# Minibinder variants against a phage head-closure protein

The target is the head-closure protein of an unclassified Caudoviricetes virus.

Target sequence: MTCNTNQNIGLEWVAGDTEHFVINRLDPDRVPIDMTGMTATMSLRRKVTDQDAAITMTGEITISEGKIDFTASSTQTRSLAAGRRVAKYVYDCQISDGINVTTLVGGTVTVSLDVTR

Starting binder sequence: SSFAEDVEKFLEKAREQMNRAAERNAKIRRNKKLLRKFQKEMEKIGDKLKKFIAEAKKKGNKELLSRLSQLWQFLQILLNFAARR

Modelled complex:
Amino acid sequence: MTCNTNQNIGLEWVAGDTEHFVINRLDPDRVPIDMTGMTATMSLRRKVTDQDAAITMTGEITISEGKIDFTASSTQTRSLAAGRRVAKYVYDCQISDGINVTTLVGGTVTVSLDVTR
Amino acid sequence: SSFAEDVEKFLEKAREQMNRAAERNAKIRRNKKLLRKFQKEMEKIGDKLKKFIAEAKKKGNKELLSRLSQLWQFLQILLNFAARR
């Protein structure tokens, strides 16, 4: 993964399910890291070199909890399957204050068909 | 060895352990025994991170503090993702 960081988590999503990826930004005393005025973005691509993301999600930030919630709708997860039993994507999650962009985490997303249909 | 050398060795070992756990995340989430073992291992890393972060702050070592804080954030992401509500 050429744009990957040393902080990677593999996600397993089911096509047709609503999926959440939650990031908590707390200091060692469990005090929320202040994200006031920041924007969080998560993008999925089939390959790092693709010009366009397959999907891009804006994270919902709850400042008081230090929480970022990225949600993929059932329609999005279904479309990510792309008619395949298993589809793989690379992703990263970024946060920006408008000047600096920080990659929080990255990795792969594996999207599979729901066993119960 | 110096404080900086101790932190470097810790960071290398801790990152390897955390990346291995991240690669096995799906298995850990589905198995209560693996989840409990994972949480205990991560707690040990977290305890050392807290101590090193406090010492780096005391020494004014901004570079090490930044690297330790990044690993602390990764630990929180990994713990939160492995645990189901």

All structures and effects described here are computational predictions, and none has been confirmed by experiment.

## Helix 3 and the adjoining loop

With Q70→N + R84→Q, predicted affinity is higher than for the starting design. In the binder's helix 3, Q70 only grazes the target's Q7, and N70 stays just as peripheral, near target N4 and Q7. In the loop after the helix, R84 has no stable contact, whereas Q84 rests against target V22 and hydrogen-bonds to its backbone. This new contact is the likelier source of the gain, although the mutations are not tested separately. The variant becomes the parent.

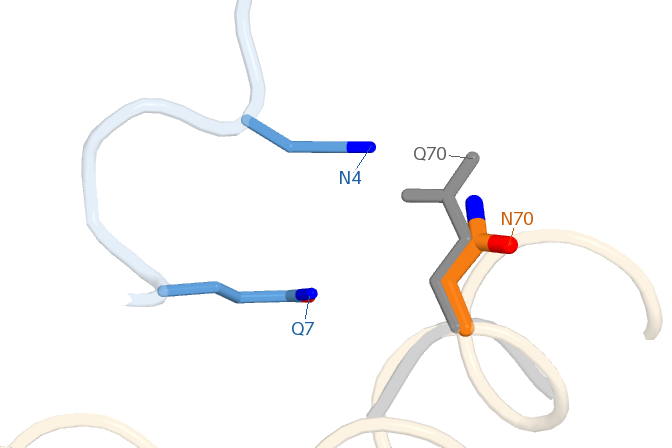
Q70→N beside target N4 and Q7, with the old side chain in gray, the new one in orange and target residues in blue. Throughout, dashed lines are the polar contacts of just the one model drawn; a bond that most other predictions lack is treated as absent in the text.

L78→F, in helix 3, lowers predicted affinity and is not kept. Both side chains lie against target I9, and binder I77 gains a contact with target F21. In helix 1, however, N19 loses its hydrogen bond to the backbone of target N6, and A22 leaves target I9. The larger ring may crowd the neighboring helix away from the target.

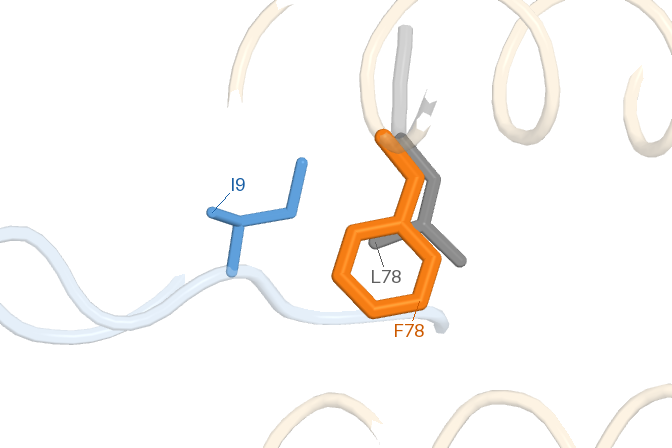
L78→F with target I9.

For Q73→P + F74→Q, predicted affinity is far lower, and the parent stays. These helix 3 positions normally supply a hydrogen bond from Q73 to the backbone of target L26 and packing of F74 against target Q7 and I9. The variant has no reliably predicted binding mode, so its contacts cannot be read. Proline tends to disrupt a helix and glutamine removes a hydrophobic ring, and either could contribute.

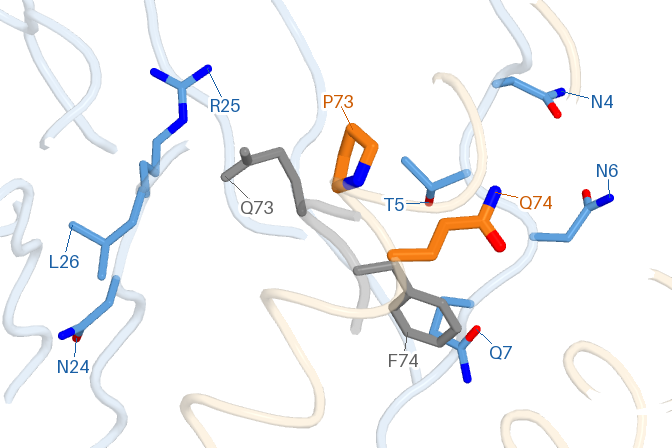
Q73→P + F74→Q with target N4 to Q7 and N24 to L26.

## Around the target's L26, D27 and P28

Predicted affinity is lower with W72→M, which is discarded. From helix 3, the tryptophan covers target D27 and P28 and hydrogen-bonds to the backbone of target L26. Methionine has neither the broad ring nor its NH donor, and retains only P28. Binder Q73 and N80 also lose their bonds to the target backbone, and I77 loses target V105, suggesting that W72 helps seat the whole helix.

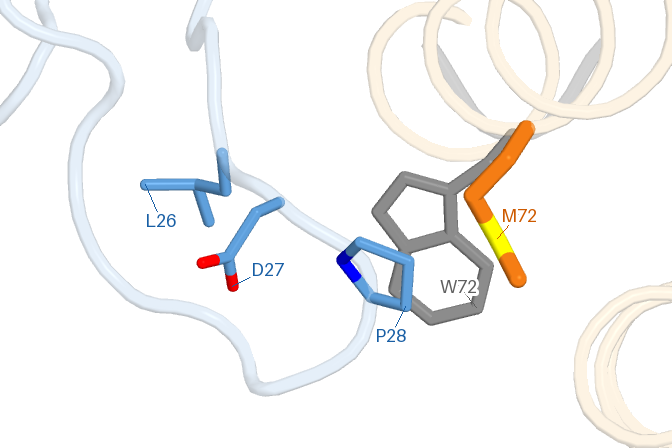
W72→M with target L26, D27 and P28.

K50→A + Q76→H also gives lower predicted affinity and is dropped. K50, in helix 2, lies against target P28, while Q76, in helix 3, brushes target N24, L26 and R30. Neither replacement holds a contact, and a new hydrogen bond from binder W72 to the backbone of target D27 apparently does not compensate. The cost cannot be assigned to either mutation alone.

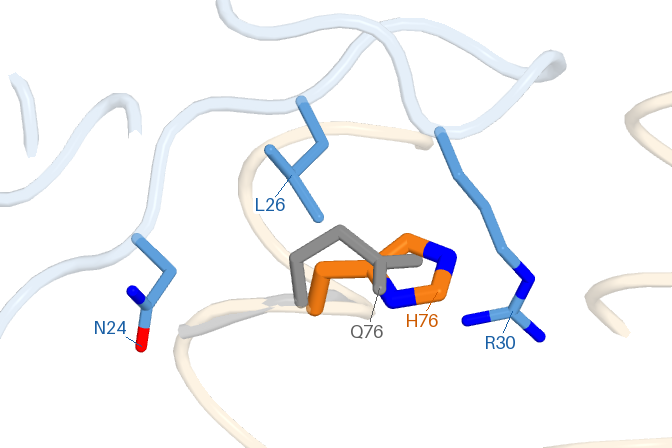
Q76→H with target N24, L26 and R30.

## Along the target strand from V22 to L26

Q84→V leaves predicted affinity lower than the parent's and is not adopted. The loop glutamine packs against target V22 and bonds to its backbone, but the short, nonpolar valine does neither. Binder N80 also loses its hydrogen bond to target N24, although N19 gains one to the backbone of target N8. The result suggests that reach and polarity are useful at position 84.

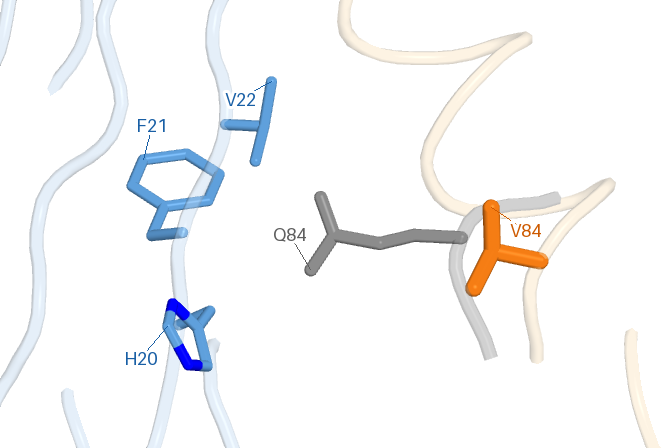
Q84→V with target H20, F21 and V22.

With Q73→N + F74→Y in helix 3, predicted affinity is lower, so the parent is unchanged. The shorter N73 touches target R25 but lacks the glutamine's bond to the backbone of target L26. Y74 contacts target Q7, N8 and V105 and bonds to the N8 backbone, yet gives up I9. Binder A22 also loses target I9, and N80 loses its bond to target V22. The new contacts appear to be worth less than those they replace.

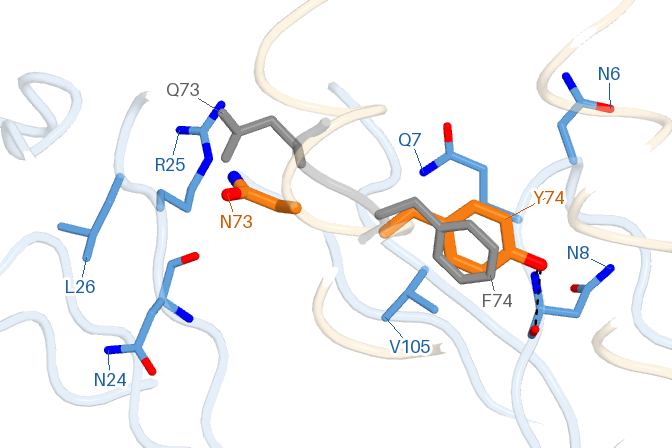
Q73→N + F74→Y with target N6 to N8, N24 to L26 and V105.

The helix 3 mutation Q76→Y lowers predicted affinity and is set aside. Where glutamine makes only glancing contact, tyrosine packs against target L26 and hydrogen-bonds to target R30. Binder N25, W72 and N80 gain contacts too, but N80 loses its bond to the backbone of target V22. That loss may matter, though the contacts do not clearly explain the outcome.

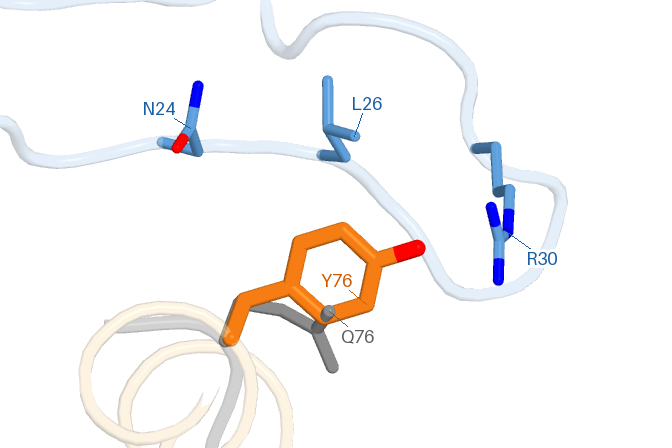
Q76→Y with target N24, L26 and R30.

For N80→P, late in helix 3, predicted affinity is lower, and the asparagine is retained. N80 hydrogen-bonds to target N24 and to the backbone of target V22, whereas proline merely rests against N24. Binder A26 gains contact with target E12, but N19 loses its bond to target N6. Proline cannot donate a hydrogen bond and may also distort the helix.

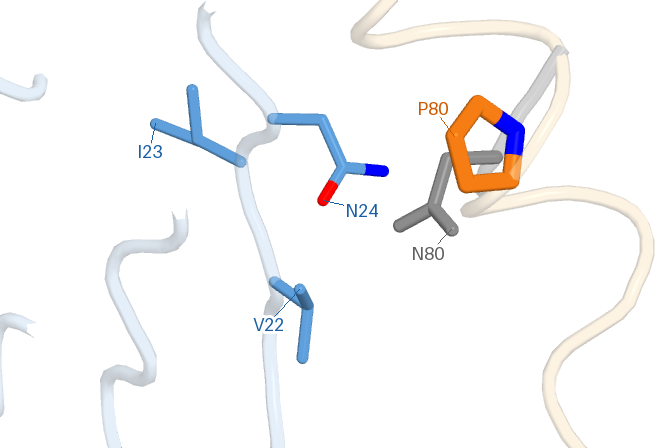
N80→P with target V22, I23 and N24.

## Facing the target's Q7 and I9

F74→H gives lower predicted affinity and is not carried forward. This helix 3 phenylalanine spans target Q7 and I9, while histidine keeps only Q7. The bond from binder N19 to the backbone of target N6 also disappears. A smaller, more polar ring is probably a poorer partner for the hydrophobic I9.

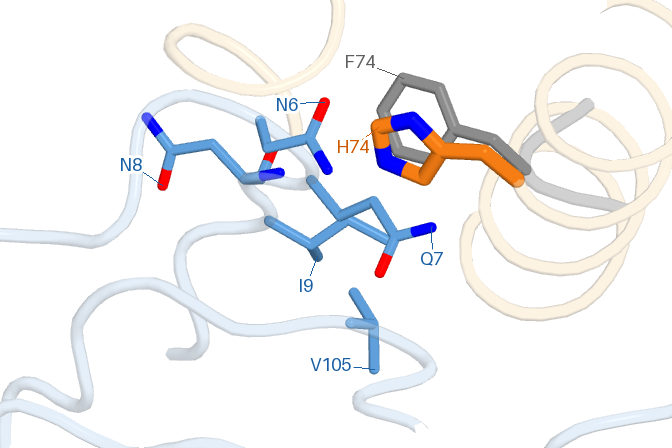
F74→H with target N6 to I9 and V105.

Predicted affinity is lower for F74→Y + L78→V, and neither mutation is kept. Y74 again touches target Q7 and bonds to the backbone of target N8 while losing I9. One helical turn away, V78 scarcely reaches the same isoleucine, which L78 packs against. Binder I77 gains target F21, and N19 loses its bond to target N6. Poorer coverage of I9 is a plausible cause, but the two mutations' shares are unresolved.

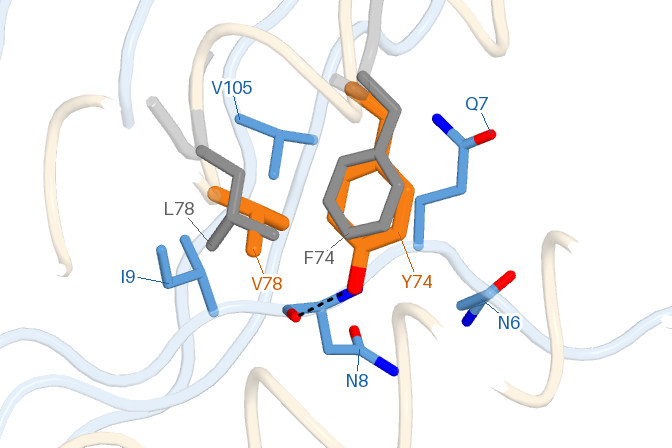
F74→Y + L78→V with target N6 to I9 and V105.

L71→I leaves predicted affinity about the same, and the parent stands. The helix 3 leucine only skims target Q7, and isoleucine makes no lasting contact. Binder A22 loses its packing on target I9 at no evident cost. Position 71 seems peripheral enough to tolerate this conservative exchange.

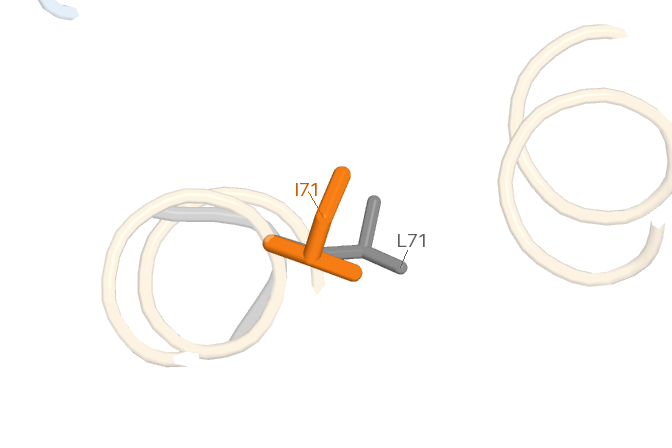
L71→I, with no target residue close enough to be drawn.

## Helix 1 and the end of helix 3

With A26→V + Q84→L, predicted affinity is lower, and the variant is dropped. In helix 1, valine packs against target E12, which alanine hardly reaches. In the loop, leucine loses both the packing and the backbone hydrogen bond that Q84 makes with target V22. This resembles Q84→V and points to position 84, but the effect of A26→V alone is unknown.

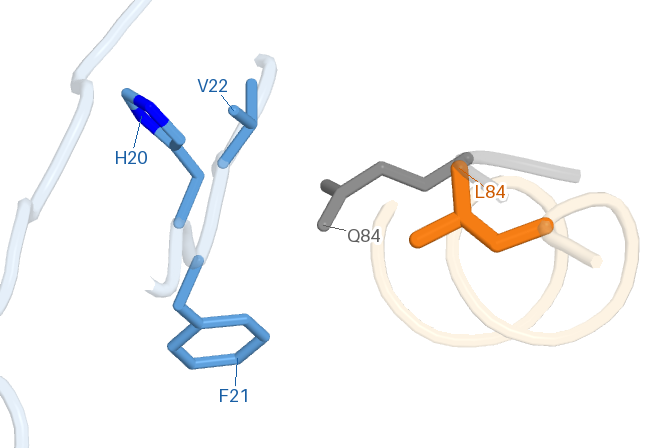
Q84→L with target H20, F21 and V22.

N80→S raises predicted affinity, and this variant becomes the parent. Serine gives up the hydrogen bond to target N24 but, unlike proline, preserves the one to the backbone of target V22. Helix 1 also engages differently: binder A22 forms a backbone-to-backbone bond with target G10, N25 packs on target I9 and A26 on target E12, while N19 loses its bond to target N6. A smaller polar residue in helix 3 may let the binder settle closer to the target strands.

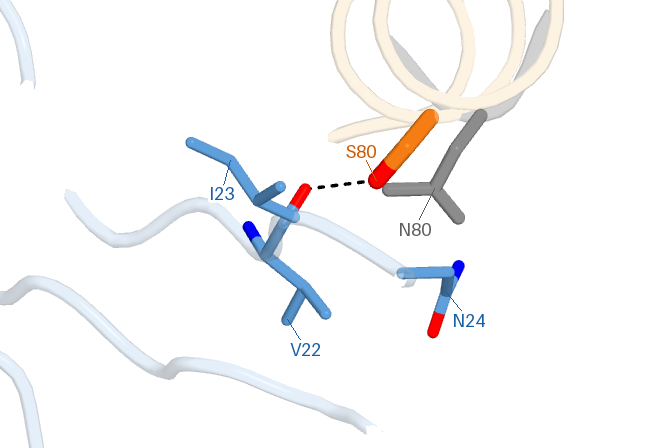
N80→S with target V22, I23 and N24.

For A22→G, in helix 1, predicted affinity is higher, making this the next parent. Glycine loses the alanine's packing against target I9 but keeps the backbone bond with target G10. Binder R15 now hydrogen-bonds to target Q7, and N19 to the backbone of target N6 and N8. Glycine usually costs helix stability, but removing the methyl group here probably lets the helix approach the target backbone more closely.

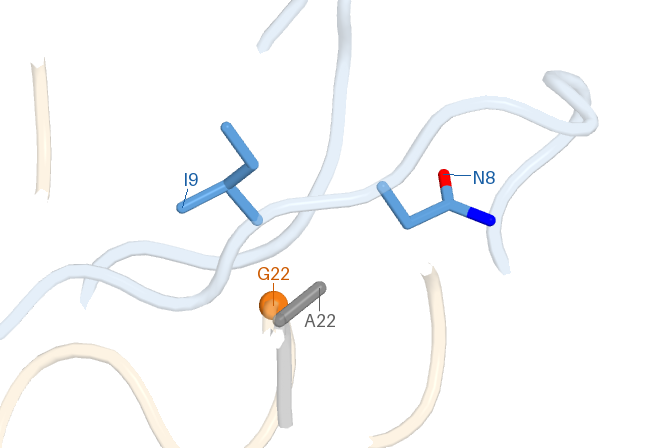
A22→G with target N8 and I9.

## Around the target's F21

Predicted affinity is essentially unchanged by Q84→K, which is not adopted. In this parent, the loop glutamine rests on target F21 and no longer bonds to target V22. Lysine makes no stable contact. With that bond already absent, there may be less to lose than when valine and leucine were introduced.

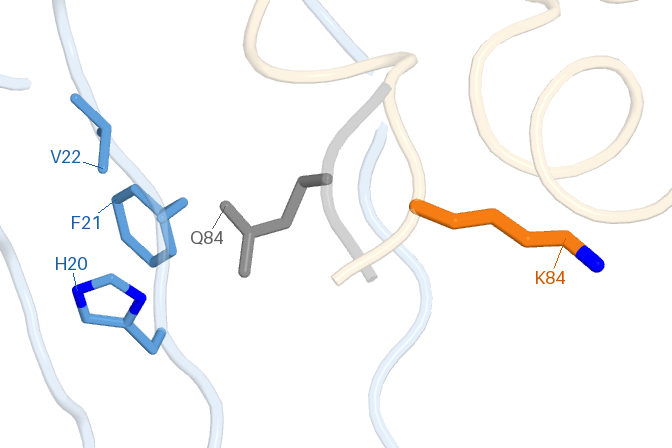
Q84→K with target H20, F21 and V22.

F81→L, near the end of helix 3, gives lower predicted affinity and is not kept. The phenylalanine fills a hydrophobic patch formed by target I9, L11, F21 and I23, whereas leucine reaches only I9 and F21. Binder I77 gains target I9 but loses L104, Q84 loses target F21, and W72 gains a bond to the backbone of target D27. The aromatic ring appears to fill this site better than the smaller aliphatic side chain.

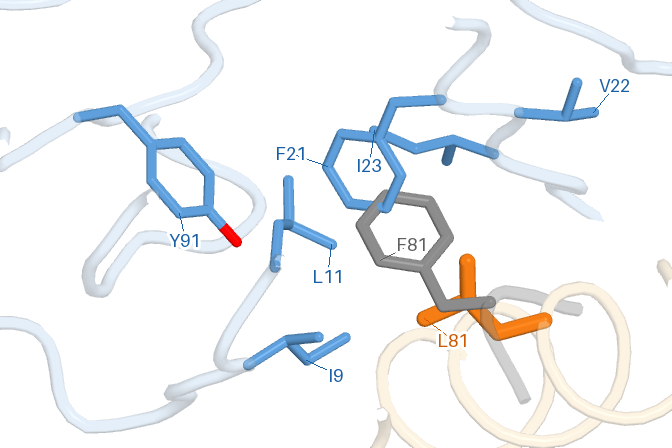
F81→L with target I9, L11, F21 to I23 and Y91.

## What the predictions favor

The best design carries A22→G + Q70→N + N80→S + R84→Q. Its interface is modelled with confidence, and its predicted affinity is far higher than that of the starting design.

Final binder sequence: SSFAEDVEKFLEKAREQMNRAGERNAKIRRNKKLLRKFQKEMEKIGDKLKKFIAEAKKKGNKELLSRLSNLWQFLQILLSFAAQR

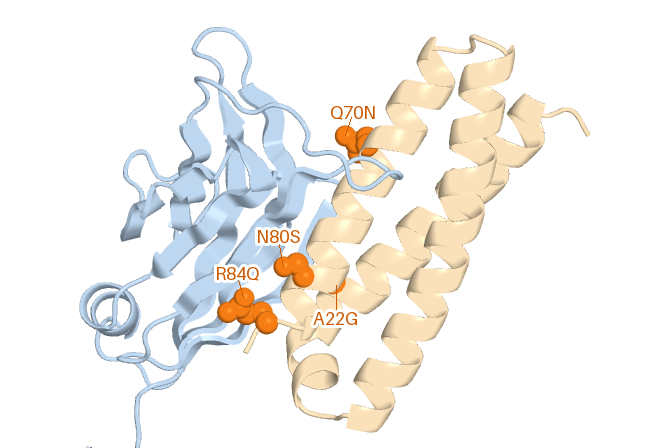
The whole final complex, with the target in pale blue, the binder in pale orange and side chains that differ from the start as orange spheres.

The predictions favor a hydrophobic core supplied by helix 3. Binder F74 and L78 cover target I9, F81 spans target I9, L11, F21 and I23, and I77 meets target I23, L104 and V105. Phenylalanine is preferred at 74 and 81, and leucine at 78.

Around this core, the favored residues hydrogen-bond to the target's backbone. W72 and Q73 bond to target L26, with the tryptophan also covering D27 and P28, and the small, polar S80 bonds to target V22. In helix 1, glycine at 22 sits against target G10, R15 and N19 engage target N6 to N8, and N25 contacts target I9 and G10. Binder R30 forms a salt bridge with target E12, although these polar helix 1 residues were not varied. Position 84 suits glutamine, with lysine comparable in the final background.

The predictions disfavor proline in helix 3, polar replacements for F74, an aromatic ring at 76 or 78, smaller side chains at 72 or 81, and branched hydrophobic residues at 84. Added contacts are generally not favored when they come at the expense of packing on target I9 or of existing bonds to the target's backbone.